# Binder edits against a VRR-NUC domain protein from Thalassococcus

The site on this VRR-NUC domain-containing protein from Thalassococcus sp. S3 posed a problem of mixed chemistry. Aromatic and aliphatic side chains lay among charged groups and exposed backbone, so a binder had to cover greasy surface without burying polar atoms unpartnered. All structures and binding outcomes here were computed, and none was measured.

Target sequence: MKSHISHLVGDSAWEGHAANLFESSSSVVSYAKNDHLGFEVYYMWGGSRRRYVPDFLVELINGRTLILEIKGQDSPQKRAKKDALDQWVAAVNQAGGFGQWCGDIAFAPHQLQDIIEKHAVS

Starting 88-residue minibinder: QKRRFLKSIILSVLKGLLAQLIIMDFDSEKILEAIKKIMKKFGFSEEYIEKFLEKISNVKDSSKSDSEKRKILNEFADEIEEELKKLQ

Predicted complex (target, then binder):
């Protein structure tokens, strides 16, 4: 098996796994798949305006909203995307008054439980 | 089921978009369009949405300080929360 799972898992299977986990987790209050919301996270990269369209938004029991992207493969751009997500989160949290946010990138569905638990603890 | 709580995540998404208008000085038209699409999808009337987007634009374009703009946009987030309750 190659190290990247997304090419073996279709979108509906991935969505089903994520939905099952969000429904069963005691750390998740609510969630939404972003394809139907149109939510975009904007950032600056290399002097150009860019946008980032995360896969899910997940409300955690500690009050945080988790921006969750699922990467189906390990790629050289993974670190650049994570850095942009972290910058968005830091900027919005530092401004205050718009809720508490966190962000993460899952490589495969089996990582989702650990990611949720990591962000729900504090 | 947690699907019944979709309205609380909608509020969070709208708060994030409102924050982007002040903090990141990105393309305001795309952010306003995203707010419009979300509000329409979840049952807000076209008249309410148009008035709300106009208020946001007026605050964004005003000479107020960033601190004042954030306070006003937080009040808009509270307004959205109240209106969302009426749509249940």
């Amino acid at each position: 098996m190659k190290s990247h799972i997304s090419h073996l898992v279709g979108d509906s299977a991935w969505e089903g796994h994520a939905a099952n986990l969000f429904e069963s987790s005691s750390s998740v209050v609510s969630y939404a798949k972003n394809d139907h919301l149109g939510f975009e996270v904007y950032y600056m990269w290399g002097g150009s305006r860019r946008r980032y369209v995360p896969d899910f938004l997940v409300e955690l029991i500690n009050g945080r909203t988790l921006i969750l992207e699922i990467k189906g493969q390990d790629s050289p751009q993974k670190r650049a995307k994570k850095d942009a997500l972290d910058q968005w989160v830091a900027a919005v949290n530092q401004a205050g008054g718009f809720g508490q946010w966190c962000g993460d990138i899952a490589f495969a569905p089996h990582q989702l439980q650990d990611i949720i638990e990591k962000h729900a603890v504090s | 089921q947690k699907r019944r709580f979709l309205k609380s995540i909608i509020l969070s998404v709208l708060k994030g978009l409102l924050a982007q208008l002040i903090i990141m000085d990105f393309d305001s038209e795309k952010i306003l369009e995203a707010i419009k699409k979300i509000m329409k999808k979840f049952g807000f009337s076209e008249e309410y949405i148009e008035k709300f987007l106009e208020k946001i634009s007026n605050v964004k374009d005003s000479s107020k300080s960033d601190s004042e703009k954030r306070k006003i946009l937080n009040e808009f987030a509270d307004e959205i929360e109240e209106e969302l309750k009426k749509l249940q």

The binder's first helix lay across target L37, F39, L57 and F98, the following loop reached target W88, and the fourth helix also met F98. Each variant was made from the best design so far and compared with it. Edits always refer to binder residues.

## K2→Y/A19→S/D25→L/I38→L

With K2→Y/A19→S/D25→L/I38→L, predicted binding was much weaker. In the starting design, binder K2 hydrogen-bonded to target backbone around E23, A19 rested on target V92 and F98, the D25 backbone bonded to target R49, and I38 touched target L37. The variant had no reliable pose, and no single edit could be blamed.

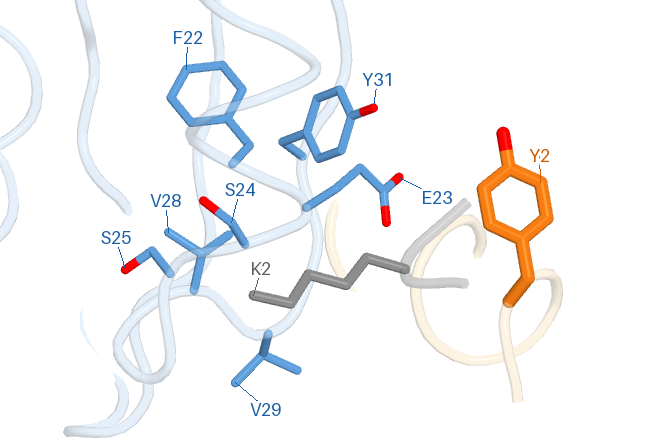
K2→Y laid onto the earlier pose near target F22, E23 and V28, with the old side chain gray, the new one orange and target residues blue. Only one of the repeated predictions is pictured each time, with dashes for its possible hydrogen bonds; a bond that most other predictions lack is treated as absent in the text.

## S12→I/V13→M/M24→F/F42→L

The calculation disfavored S12→I/V13→M/M24→F/F42→L. Binder S12 had hydrogen-bonded to target T65, V13 had lain against target L37 and L57, and M24 against target W88; F42 had no consistent partner. Losing the serine hydroxyl or crowding these surfaces may have hurt, but the variant's placement was too uncertain to tell.

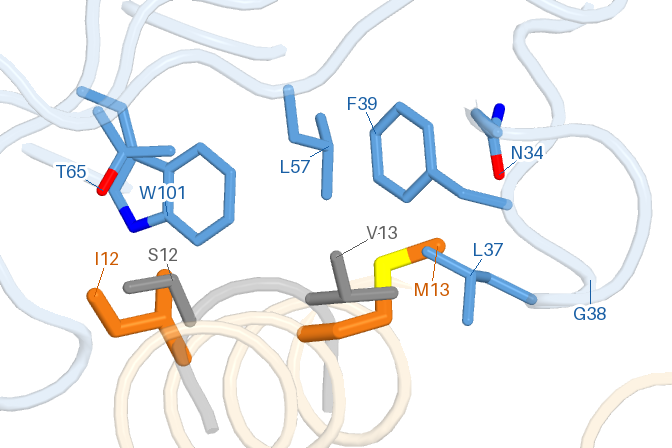
V13→M and S12→I with target L37, L57 and T65.

## Q1→R/K2→R/A19→N/A34→G

Predicted binding weakened with Q1→R/K2→R/A19→N/A34→G. Binder Q1 and A34 had only grazed the target, whereas K2 and A19 had firmer contacts. Asparagine brought a polar group to a nonpolar contact, and glycine can loosen a helix. Without a dependable pose, both remained only possible causes.

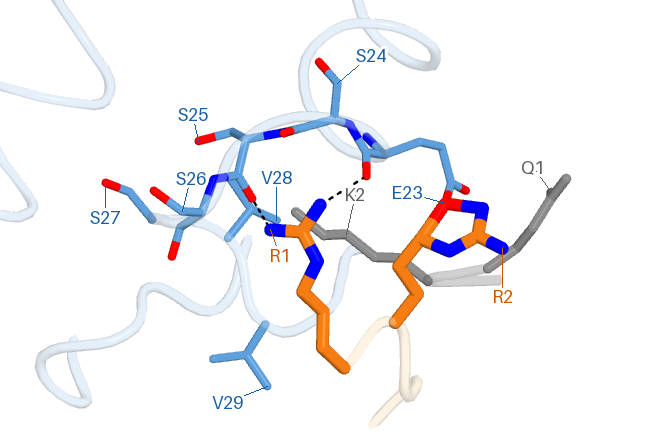
K2→R and Q1→R beside target E23, S25 and V28.

## I38→R

I38→R was disfavored by the calculation. The isoleucine, in the binder's second helix, had covered target L37, and the arginine variant could not be placed with confidence. A long, charged side chain was probably a poor partner for that leucine.

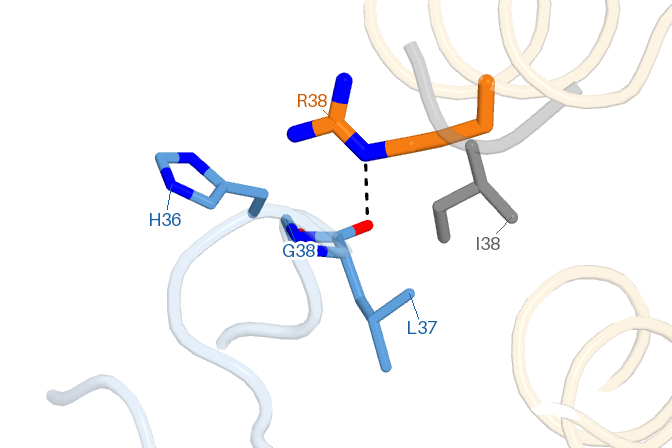
I38→R next to target H36, L37 and G38.

## M24→K

M24→K gave stronger predicted binding and was carried forward. The methionine, in the loop after the first helix, had leaned on target W88, while lysine made no lasting contact. Binder I23 moved onto W88 and off target A95, and I22 reached target F98. The benefit may have come from the loop repacking around a residue more comfortable in water.

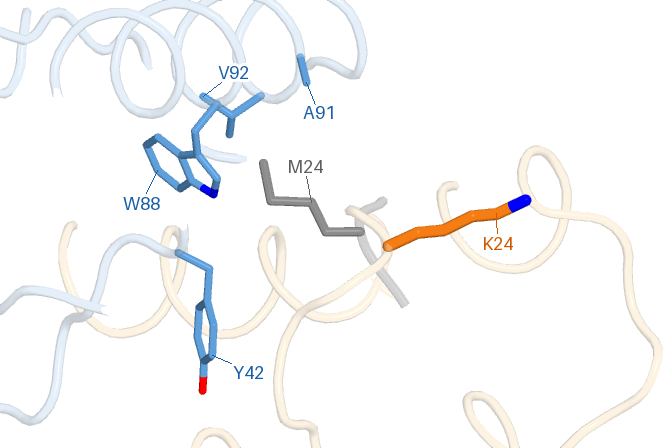
M24→K with target Y42, W88, A91 and V92.

## F26→W

Predicted binding fell sharply with F26→W. The loop phenylalanine had contacted target Y42 and W88. Tryptophan kept Y42 and added V41 but left W88, as did binder I23, which shifted to target V92. The larger ring apparently could not occupy the same space beside W88.

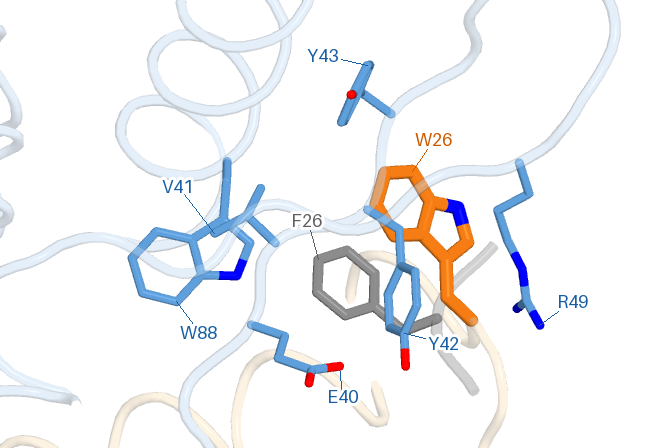
F26→W among target V41, Y42 and W88.

## L17→E

The calculation disfavored L17→E. Both side chains at this first-helix position touched target F39, but an aromatic ring offers little to a carboxylate partly removed from water. Binder I23 and F26 also lost target W88, and K30 lost its salt bridge to target E40, suggesting that the disturbance spread.

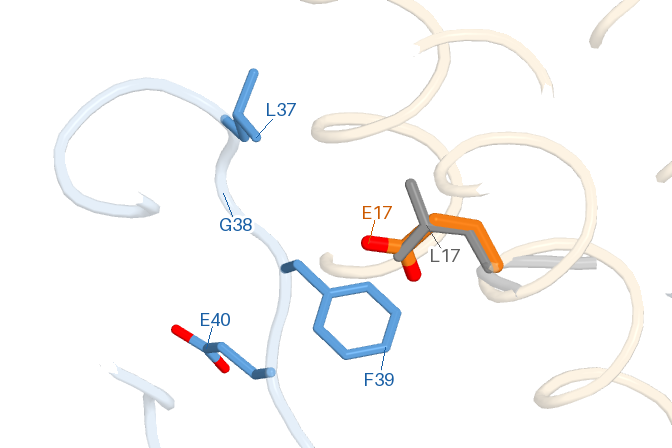
L17→E beside target F39 and E40.

## Q1→L/K2→L/S12→P/A77→I

For Q1→L/K2→L/S12→P/A77→I, predicted binding was far weaker, and no trustworthy pose emerged. The edits removed the binder K2 amine near target S25 and V28 and the S12 hydroxyl that bonded to target T65; Q1 and A77 had contributed little contact. Proline inside the first helix was a plausible culprit, though it was not tested alone.

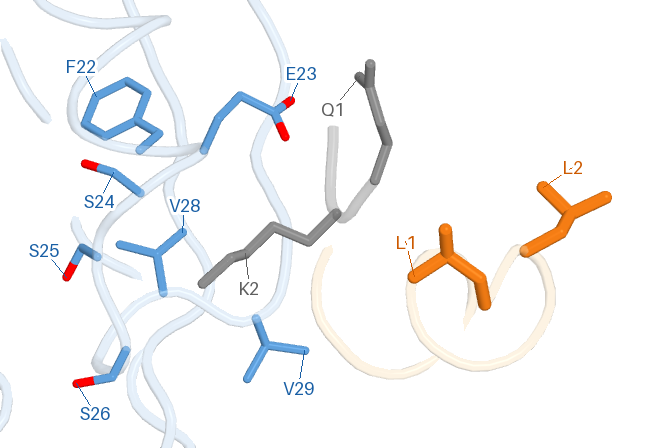
K2→L and Q1→L laid onto the earlier pose near target E23, S25 and V28.

## N74→T

N74→T was favored by the calculation and joined M24→K in the best design so far. In the fourth helix, threonine kept asparagine's contact with target G97 and F98 but gave up its hydrogen bond to the target G96 backbone. A compact side chain with a methyl group may have suited this loop better. Elsewhere, binder I23 gained target V92 and K24 reached W88, while A19 lost V92 and I22 lost F98, so the cause need not have been local.

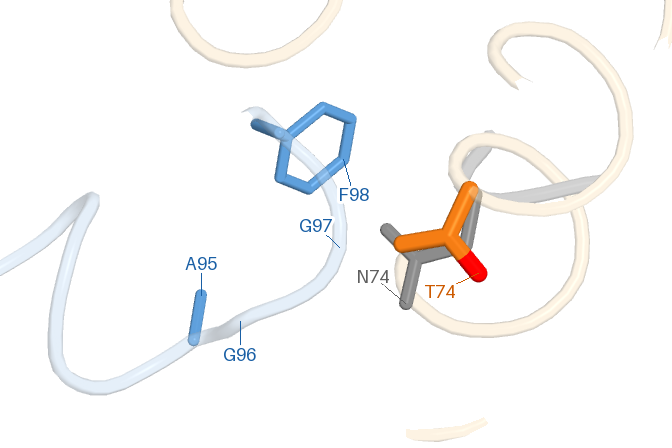
N74→T against target G96, G97 and F98.

## K2→Y

On its own, K2→Y weakened predicted binding. By this stage binder K2 had no persistent target contact, whereas tyrosine settled against target G16, A19 and Y31. The added packing did not explain the result.

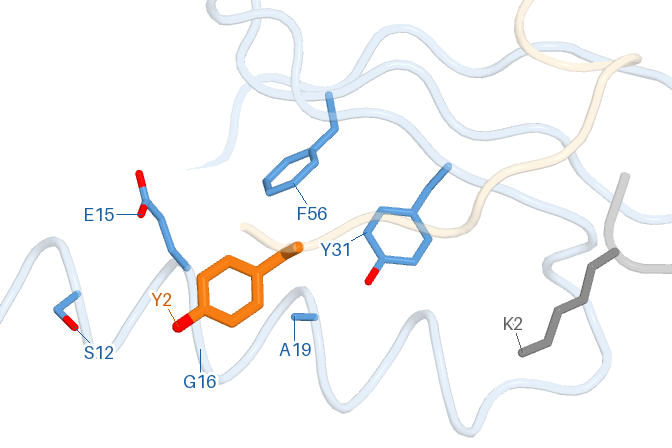
K2→Y with the old binder laid onto the new pose, near target G16, A19 and Y31.

## K2→L/G16→S/L73→M/A77→Y

The calculation strongly disfavored K2→L/G16→S/L73→M/A77→Y, leaving the pose unresolved. Binder K2 had been free, G16 had skimmed target F39, W88 and W101, L73 had pressed on target F98, and A77 had brushed target G97. Enlarging the small residues at 16 and 77 might have held the proteins apart, but the edits could not be separated.

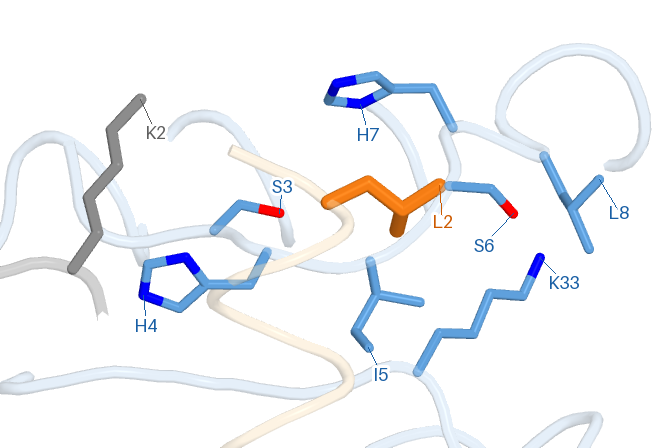
K2→L laid onto the earlier pose near target H4, I5 and K33.

## K30→E

K30→E made predicted binding much weaker. The second-helix lysine had formed a salt bridge with target E40, although it also lay near the like-charged target R51. The variant had no credible pose. Repulsion from E40 probably outweighed any attraction to R51.

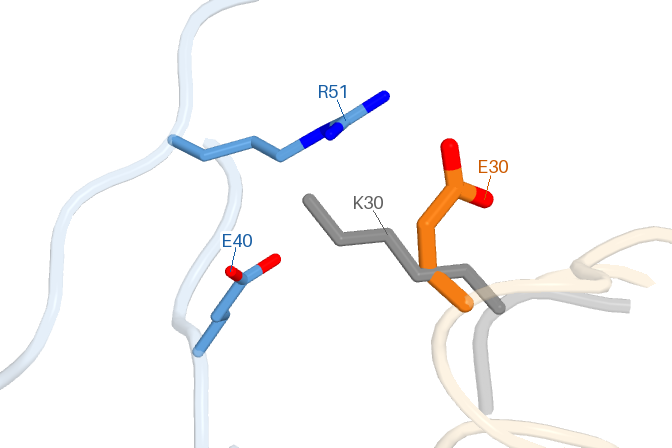
K30→E laid onto the earlier pose beside target E40 and R51.

## A19→V

A19→V was heavily disfavored by the calculation. The first-helix alanine had sat against target F98, and with valine the binder found no reliable placement. Branching probably demanded more room than this contact allowed. That reading also fit the earlier variants containing serine or asparagine here, though both carried other edits.

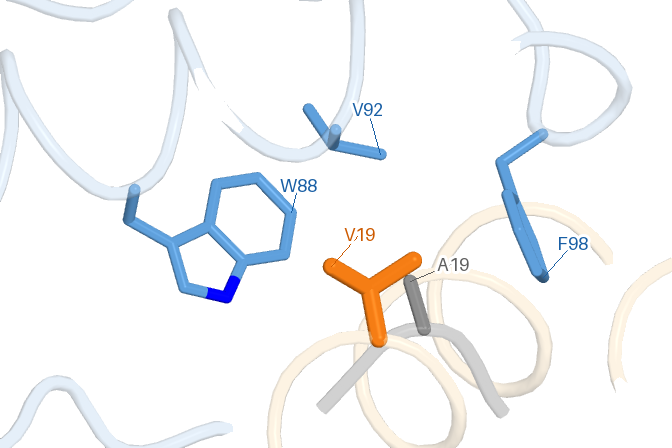
A19→V facing target W88, V92 and F98.

## S12→R

Predicted binding was stronger with S12→R, which was kept. Serine had hydrogen-bonded to target T65 and touched W101. Arginine retained the T65 bond, added a salt bridge to target E59 and bonded to the target G63 backbone. Its reach and multiple donors seemed to suit this polar patch, offering what the earlier isoleucine and proline could not. Binder R3 also gained contacts around target E23.

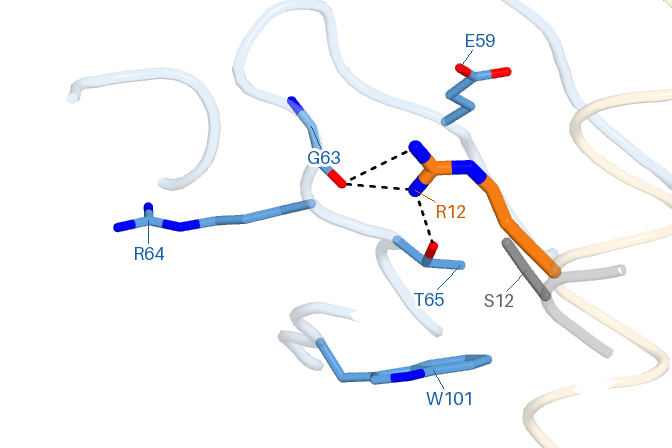
S12→R with target E59, G63, T65 and W101.

## K2→Y/R3→Y/Q20→V/A34→Q

The calculation favored K2→Y/R3→Y/Q20→V/A34→Q, and all four edits were carried forward. The pose shifted, with binder positions 2 and 3 giving up their hydrogen bonds around target E23 and Y31. Binder Y2 now touched target H4, and Y3 had no regular partner.

Binder V20 kept glutamine's contact with target W88 but lost F39 and the hydrogen bond to the target E40 backbone. Binder Q34 now bonded to the E40 backbone instead, and F26 gained target Q87. This handover may have helped, but no edit could be credited individually, and K2→Y alone had been disfavored.

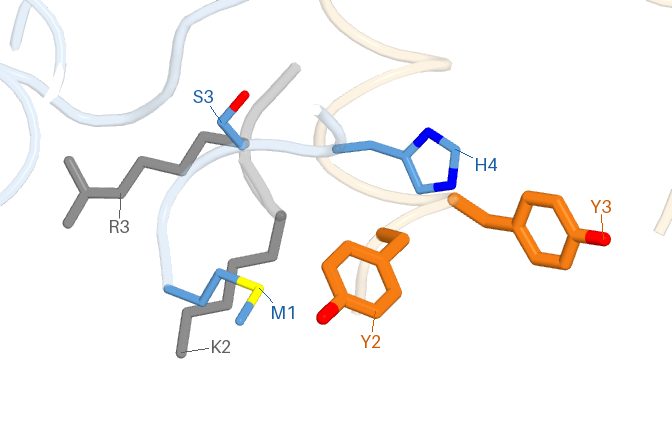
R3→Y and K2→Y with the old binder laid onto the new pose, near target M1, S3 and H4.

## I9→F

I9→F left predicted binding essentially unchanged and was not kept. The first-helix isoleucine had contacted target A32 and L57; phenylalanine spread further, onto target S30, Y31, L37, V58 and E59. However, binder S8 lost its hydrogen bond to target E59, and R12 lost its bond to target G63. These losses may have cancelled the extra packing.

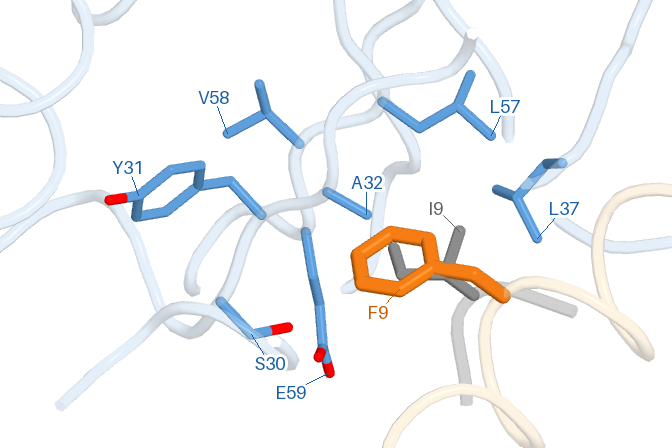
I9→F among target A32, L37, L57 and E59.

## F26→G

With F26→G, predicted binding was weaker. Phenylalanine had covered target Q87, W88 and A91, and glycine touched nothing consistently. A new contact between binder I23 and target A95 evidently did not compensate. Together with the tryptophan result, this suggested that the site preferred a ring of phenylalanine's size.

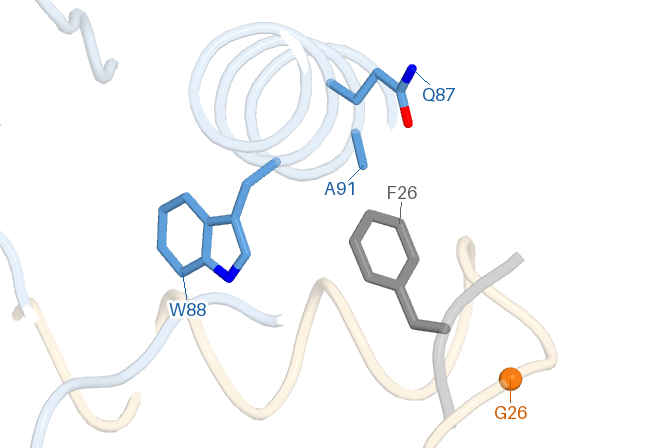
F26→G beside target Q87, W88 and A91.

## The final design and what the target wants

The best design overall carried K2→Y/R3→Y/S12→R/Q20→V/M24→K/A34→Q/N74→T. Its predicted binding was much stronger than that of the starting design, and its interface was modelled with confidence.

Final sequence: QYYRFLKSIILRVLKGLLAVLIIKDFDSEKILEQIKKIMKKFGFSEEYIEKFLEKISNVKDSSKSDSEKRKILTEFADEIEEELKKLQ

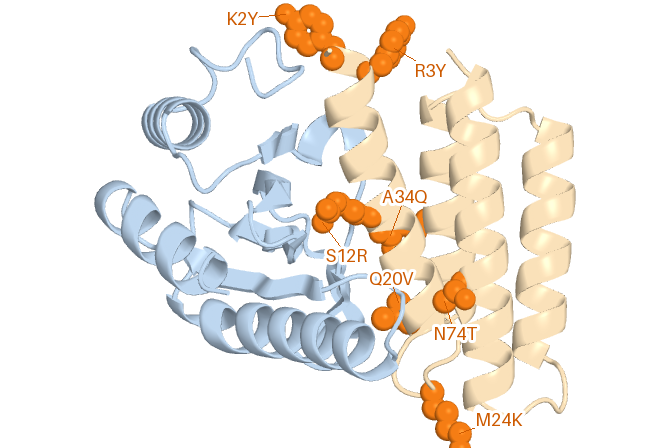
The final complex, with the target pale blue, the binder pale orange and side chains that differ from the start as orange spheres.

The predictions favored closely fitted nonpolar side chains on the target's aromatics: binder L17 on F39, F26 on W88, and a small A19 against V92 and F98. Binder V13, L18, V20 and L73 extended this surface, though none was tested alone. Binder position 9 accepted isoleucine or phenylalanine over target A32 and L57.

Around that surface, the calculation favored arginine at binder position 12 for target E59, G63 and T65, threonine at 74 against target G97 and F98, and lysine over methionine at 24. Binder Q34 supplied a hydrogen bond to the target E40 backbone. Lysine was preferred to glutamate at binder position 30, although in the final model it lay on target Y42 without its earlier salt bridge.

The predictions argued against glutamate at binder position 17, arginine at 38, branching at 19, and either enlarging or removing the ring at 26. Added contact alone did not ensure stronger predicted binding.